Engineer: How does a small protein grip a site that mixes greasy helical side chains, charged residues and exposed backbone? The target is an NAD(P)H-dependent FMN reductase from Hyphomicrobiales.

Target sequence: MTIDIQPAVRLFGLSGSLRRNSYCRSVLEALQAILPPDVRLALHEPRLPLYSEDEDGEASPHEVRRFRASIAASDGVVIVTPEYNHSLPGALKNALDWASRPLGAAALTGKPVVVISVSPAFTGGVRAQSHLHDVLLAIRARIVAGPQIVIGNIAAKISDGRFVDESSLCFALETIGALLKDVGRGAPAAAAASSHVLEEGAV

Starting 72-residue minibinder: MFDFSSLSPEEARILILARFLRQLVGDNEAELKKLKKRVRRYLKKSGLPNPREIYNAIFGDDDDDDDDFDDD

Predicted starting complex, target first:
């Protein structure tokens, strides 16, 4: 007899940056560390070959097939993007081009998605977020309604390679909460899993 | 919005998590009661200034909670 445990909510966390130890990765890692155990945030980077329709199909690259399968298996997607030239990075756009196919059956079509933007600039990447919303709309991803989360001055919020700004983390978690409500899986299971953490803090 | 400036990193993390869990619990009264009790117990043991104010920032100002806050 196995113990009846509700399945974990699986979130696909996508950094918009290929840079090792990027700001985007540090935000995703901070979210991963604080989320309760029944909310699994898997971290992904947009390291894929350039999209080519000629290479899409049965012979598509192995990393593309894994990327698509991971999105398909997830309950929701969290994208953290920097702003390059007032827009989303080319590598992120390329990954979304792969994730937008096959037409009519794409893993990202209909998928609940939330967006966080980051920038060393005080504006927090707001233009990149706007452009990314247009891309997601074209893919027909389900962009979850809620406040837009922009994290400006991100360099000042990193200590020893880790994102440490509590106010920004709190707002980012509110976006994850909105995603989980949209998914419809979570409040009782998440509360049950996390009561262990609160008791440890109280001791 | 919480003022995290006087909290240790561990205290801040726990209160951020509590606020997140409040959002997820929604209108589930049984889970909300469990969460309220655990946060109240944590705040009472923590030694933080103004624990009732912090509690109310997470759960809202509710007269019924005042009595429960003091029982642990």
């Amino acid at each position: 007899m196995t113990i009846d445990i509700q399945p974990a909510v699986r979130l696909f966390g996508l950094s918009g940056s290929l840079r090792r130890n990027s700001y985007c990765r540090s935000v995703l890692e901070a979210l991963q560390a604080i989320l309760p155990p029944d909310v699994r945030l898997a971290l992904h980077e947009p390291r894929l070959p350039l999209y080519s329709e000629d290479e899409d199909g049965e012979a598509s690259p192995h990393e593309v097939r894994r990327f698509r399968a991971s999105i398909a298996a997830s309950d929701g997607v969290v994208i953290v993007t920097p702003e390059y030239n007032h827009s989303l990075p080319g590598a992120l756009k390329n990954a979304l081009d792969w994730a937008s196919r096959p037409l009519g059956a794409a893993a990202l079509t209909g998928k609940p998605v939330v967006v966080i933007s980051v920038s060393p600039a005080f504006t927090g990447g707001v233009r990149a977020q706007s452009h990314l919303h247009d891309v997601l709309l074209a893919i027909r991803a389900r962009i979850v309604a809620g406040p837009q989360i922009v994290i400006g001055n991100i360099a000042a919020k990193i200590s020893d390679g880790r994102f440490v700004d509590e106010s920004s983390l709190c707002f980012a978690l509110e976006t994850i909460g909105a995603l989980l409500k949209d998914v419809g899986r979570g409040a009782p299971a998440a509360a049950a899993a996390s009561s262990h953490v609160l008791e440890e803090g109280a001791v | 919005m919480f003022d995290f400036s006087s909290l240790s990193p561990e205290e801040a993390r726990i209160l951020i998590l509590a606020r997140f869990l409040r959002q997820l619990v929604g209108d589930n009264e049984a889970e909300l009661k469990k969460l309220k009790k655990r946060v109240r117990r944590y705040l009472k043991k923590s030694g933080l200034p103004n624990p009732r104010e912090i509690y109310n920032a997470i759960f809202g100002d509710d007269d019924d909670d005042d009595d429960d806050f003091d029982d642990d």

Analyst: Every structure and outcome here is a computational prediction, and none comes from an assay. At the start, the binder's first helix lies across target I34 to P36 and the target helix spanning E166 to K181. Its second helix meets the target's C-terminal tail.

Engineer: Each variant applies binder swaps to the working design, the best so far, and is compared with it. What about R13→K + Q23→V + L35→N + K45→G?

Analyst: Predicted affinity decreases sharply. In the first helix, R13 originally touches target I34, and Q23 hydrogen-bonds to the backbone of target E174. In the second, binder L35 grazes target L198, and K45 meets target A202. The variant has no reliable placement, so no single swap can be blamed.

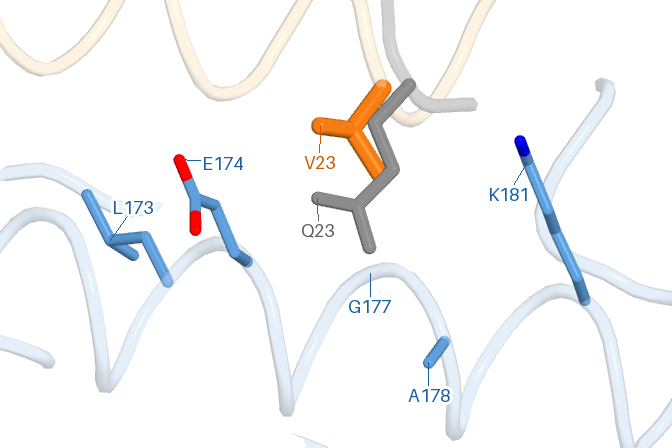
Q23→V is shown near target E174, G177 and K181, with the old side chain gray, the new one orange and target residues blue. Dashes in these pictures mark polar contacts in a single prediction; a bond that most other predictions lack is treated as absent in the text.

Engineer: And F4→T, in the binder's opening loop?

Analyst: That is expected to hurt. F4 rests against target E166, S167 and C170, and with threonine no dependable binding arrangement emerges. A small polar side chain probably cannot replace the ring's broad surface.

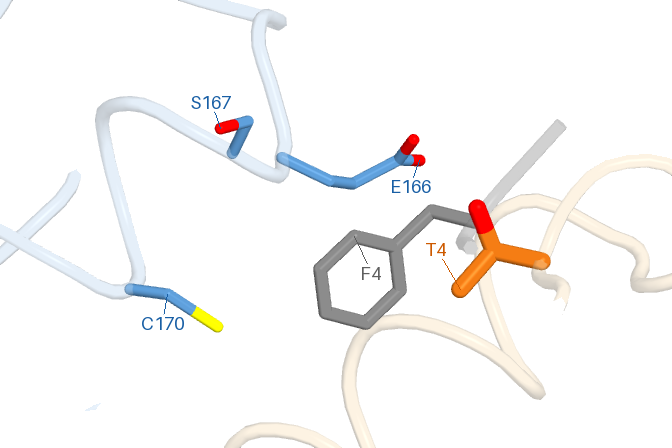
F4→T appears beside target E166, S167 and C170.

Engineer: What does A12→Q + I16→L + L17→R + F69→E do?

Analyst: It is predicted to boost binding and becomes the working design. In the first helix, L17 touches target V197, whereas R17 hydrogen-bonds to the backbone of target A33, I34, L35 and V197. Arginine's long reach and hydrogen-bond donors plausibly suit these carbonyls. L16 keeps target I34 and trades C170 for L169, Q12 loses alanine's contact with target E166, and loop position 69 has no lasting partner either way. The binder shifts, and R19 gains a salt bridge to target E166. This variant alone cannot assign credit.

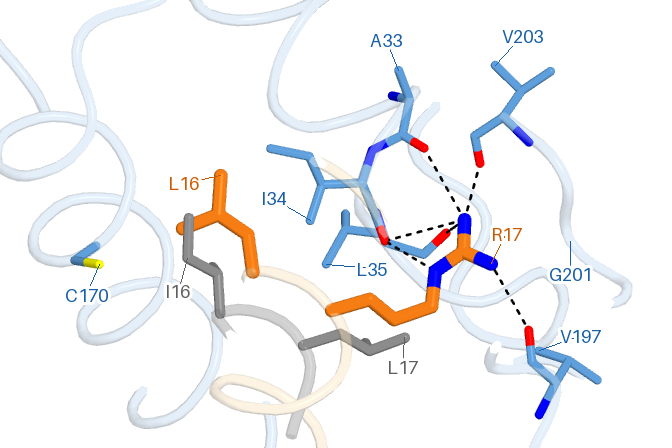
L17→R and I16→L are drawn with target A33, I34, L35, C170 and V197.

Engineer: From there, E10→D + R17→P + A18→Q + L24→R, all in the first helix?

Analyst: This is expected to be a much weaker binder. Beforehand, R17 holds its backbone network, L24 touches target L180, and E10 and A18 skim the target's tail. Afterward the placement is uncertain. Proline cannot donate those hydrogen bonds and tends to break helices, making it one reasonable suspect.

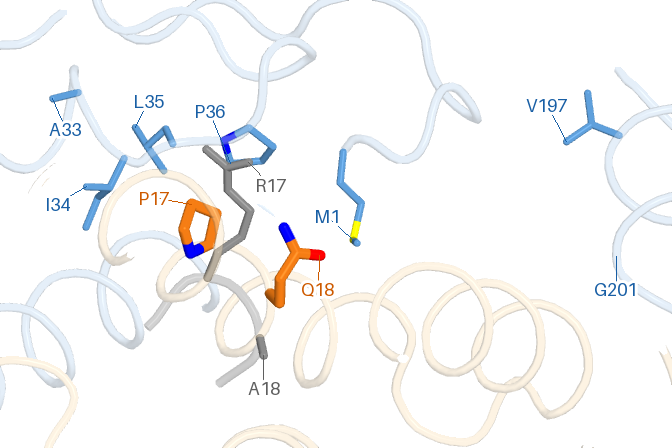
R17→P and A18→Q are shown with target A33 to P36 and V197.

Engineer: How about Y42→T, in the second helix?

Analyst: It is predicted to be harmless but no help, so Y42 stays. Tyrosine only brushes target L198, and threonine has no persistent contact. The binder shifts and Q23 loses its hydrogen bond to target E174, suggesting that neither contact is essential.

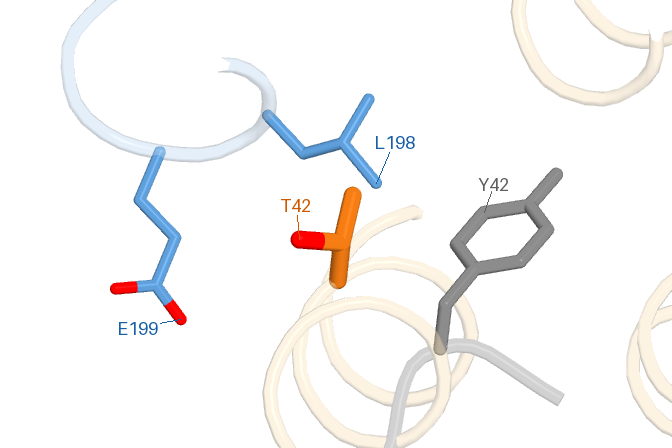
Y42→T appears beside target L198 and E199.

Engineer: What happens with Q23→F, in the first helix?

Analyst: Predicted affinity increases, and F23 is carried forward. Glutamine's hydrogen bond to the backbone of target E174 gives way to a ring lying over target E174, G177, A178 and K181, plus a backbone hydrogen bond to K181. Glycine and alanine leave a shallow stretch of helix that probably suits a flat ring. Elsewhere, R17 gains a bond to the backbone of target E200 and K45 pairs with target E199, while F20 loses target L180.

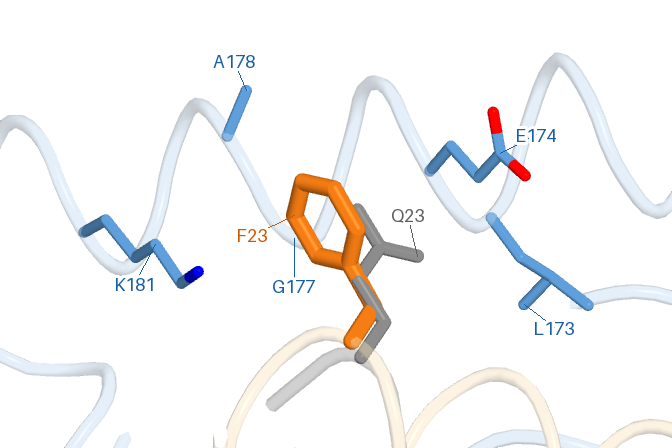
Q23→F is drawn against target E174, G177, A178 and K181.

Engineer: And F4→K + P9→D + R13→K + L24→E?

Analyst: The combination is predicted to be very harmful. In the working design, F4 meets target E166, P9 meets target R162, R13 bonds to the backbone of the target's tail, and L24 covers target G177, L180 and A190. The variant has no trustworthy pose. Placing charges at three nonpolar positions may be responsible.

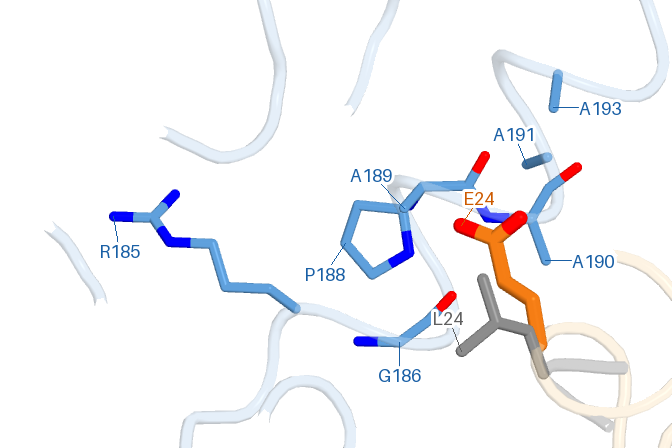
L24→E is overlaid on the working design's pose, near target R185, P188 and A190.

Engineer: What about L15→Y + K45→R?

Analyst: That pair is expected to help, and both join the working design. In the first helix, L15 has no steady partner, but tyrosine reaches target E166 and hydrogen-bonds to it. In the second, R45 keeps lysine's salt bridge with target E199. F4 also gains target V164. A hydroxyl meeting a carboxylate is a plausible explanation, though neither swap is isolated.

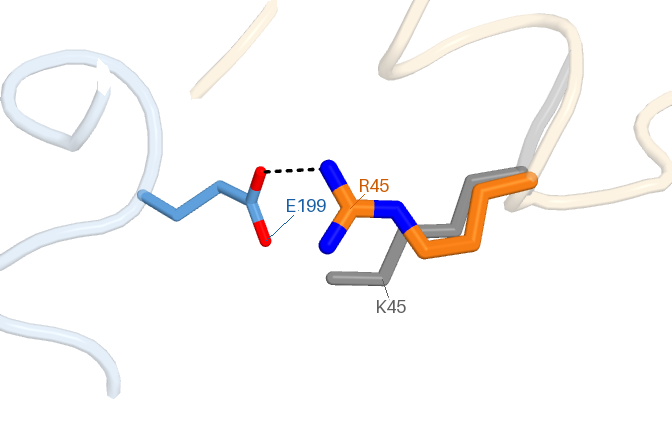
K45→R is shown with target E199.

Engineer: How does F4→E + L16→R + R19→Y + L24→F fare?

Analyst: It is predicted to diminish binding greatly. With no credible placement, only the old contacts offer clues. Glutamate replaces the ring beside target V164 and E166, and tyrosine removes R19's salt bridge to that same acid. Arginine puts charge where L16 meets target I34 and L169, and phenylalanine adds bulk near target G177 and L180. Any of these could contribute.

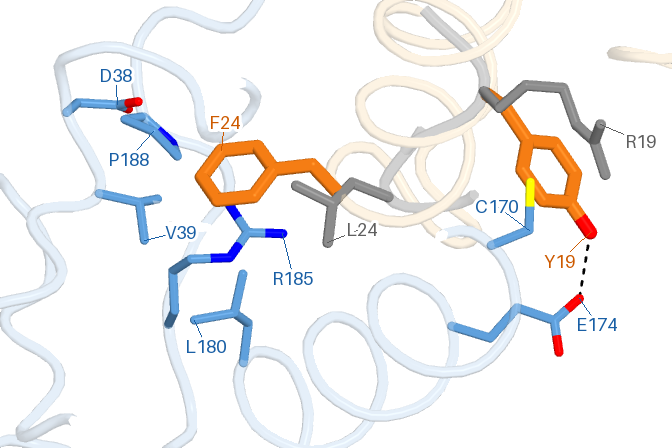
L24→F and R19→Y appear with target C170, E174, L180 and R185.

Engineer: And L16→R + F20→Q + F23→I + L24→A?

Analyst: Predicted affinity decreases steeply. These residues form the first helix's nonpolar face, with F20 nestled among target L35, P36, L173 and I176. No clear pose remains, probably because the swaps together make that face more polar and less complementary in shape.

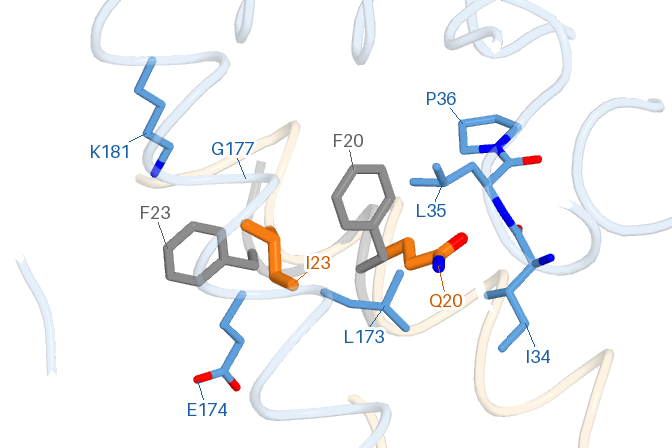
F20→Q and F23→I are overlaid on the working design's pose, near target L35, P36, L173 and G177.

Engineer: What does R38→Q do in the second helix?

Analyst: Predicted affinity is about unchanged, and R38 stays. Arginine hydrogen-bonds to the backbone of target A193 and S194, while glutamine bonds to that of S194 and L198. A neutral donor apparently serves as well here.

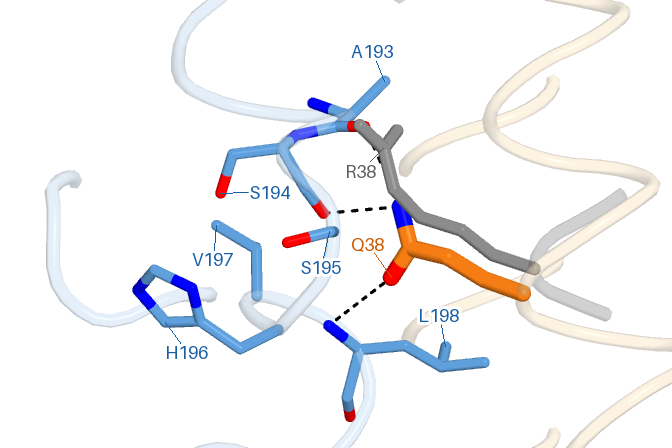
R38→Q is drawn along target A193 to L198.

Engineer: And R17→W + R38→N?

Analyst: Together they are expected to hurt badly. Tryptophan touches target I34, P36 and the tail, but makes none of R17's backbone hydrogen bonds. N38 still forms hydrogen bonds, now to target S194 and S195, while F4, P9 and E10 lose contacts. Added surface seems a poor substitute for the network, though asparagine may share the blame.

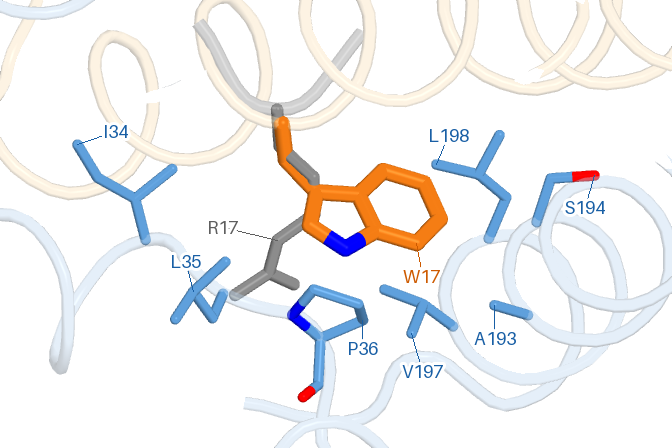
R17→W appears among target I34, P36, S194, V197 and L198.

Engineer: What about R17→L alone, restoring the starting residue?

Analyst: This is expected to be a weaker binder, so R17 stays. Leucine touches target P36 and V197 but cannot hydrogen-bond to the backbone of target A33 to L35 or the tail. The binder shifts, and F4, P9 and R13 lose contacts. This isolates position 17 and supports the inference that arginine's bridging matters.

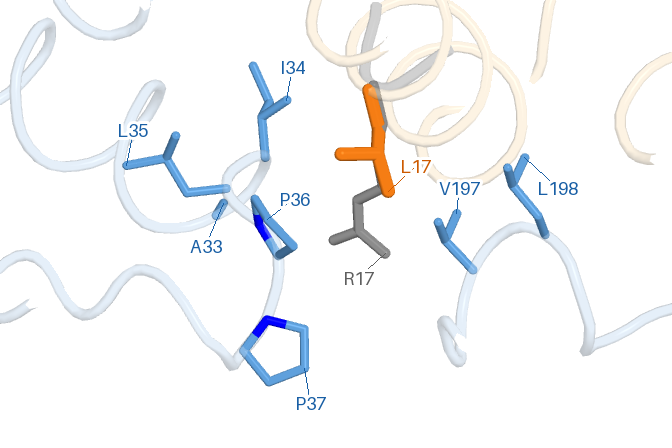
R17→L is shown with target A33 to P37, V197 and L198.

Engineer: How about E31→L + I58→V, in the second and third helices?

Analyst: They are predicted to be harmless, with no gain, and are not kept. E31 only skims target A190 and A191, and leucine holds no contact. Neither residue at 58 engages the target. Elsewhere, V39 and Y42 gain target L198, perhaps offsetting the tail contacts that E10 and R13 lose.

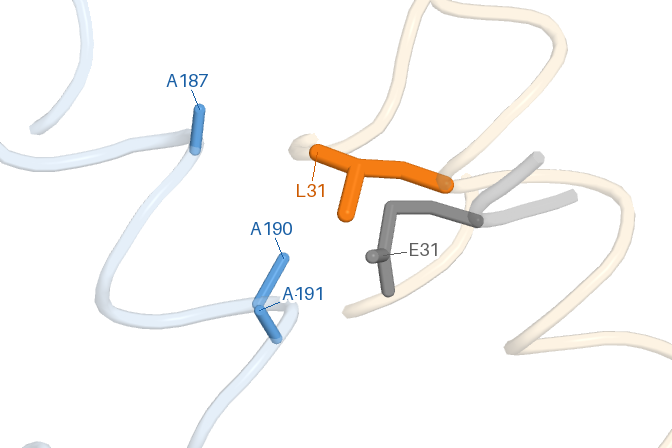
E31→L appears near target A187, A190 and A191.

Engineer: And Q12→R + R38→K?

Analyst: That pair is predicted to be harmful. Position 12 remains marginal, grazing target V164. Lysine touches target S194 but lacks R38's backbone hydrogen bonds, and F4, P9 and E10 lose contacts. Since glutamine is tolerated at 38, hydrogen bonding may matter more than charge, though Q12→R could also contribute.

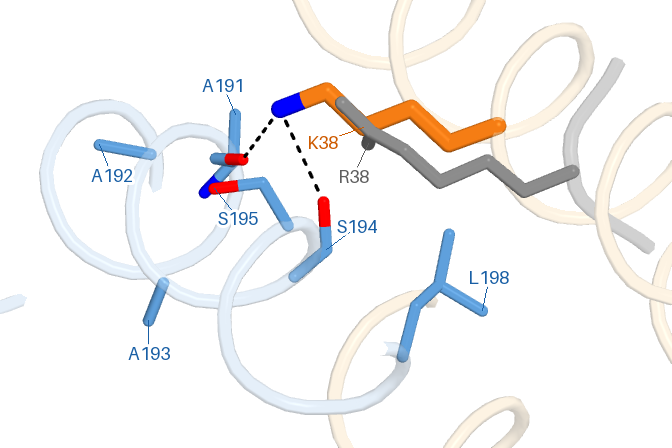
R38→K is drawn beside target A193, S194 and S195.

Engineer: Which design comes out best overall?

Analyst: The one carrying A12→Q + L15→Y + I16→L + L17→R + Q23→F + K45→R + F69→E. It is expected to be a much stronger binder than the start, with a confidently modelled interface.

Its sequence: MFDFSSLSPEEQRIYLRARFLRFLVGDNEAELKKLKKRVRRYLKRSGLPNPREIYNAIFGDDDDDDDDEDDD

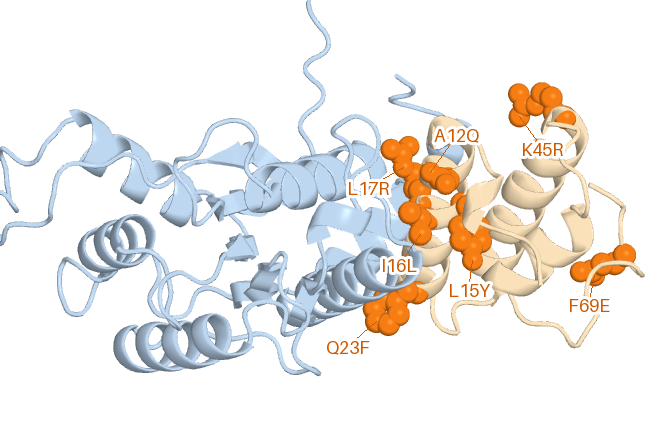
The whole complex shows the target in pale blue, the binder in pale orange and side chains that differ from the start as orange spheres.

Engineer: So what does this target want from a binder?

Analyst: The predictions favor a helix presenting nonpolar L16, F20 and L24 to target I34 to P36 and L169 to L180. Single swaps support arginine at 17 to bridge target backbone, a flat ring at 23 over target G177, and phenylalanine over threonine at 4. With less direct support, they favor Y15 and R19 beside target E166, a positive residue at 45 for target E199, and arginine or glutamine at 38 for the tail's backbone. Binder positions 31, 42 and 58 appear tolerant. Avoid nonpolar replacements at 17 and, judging from combined swaps only, charged or polar residues on the nonpolar face.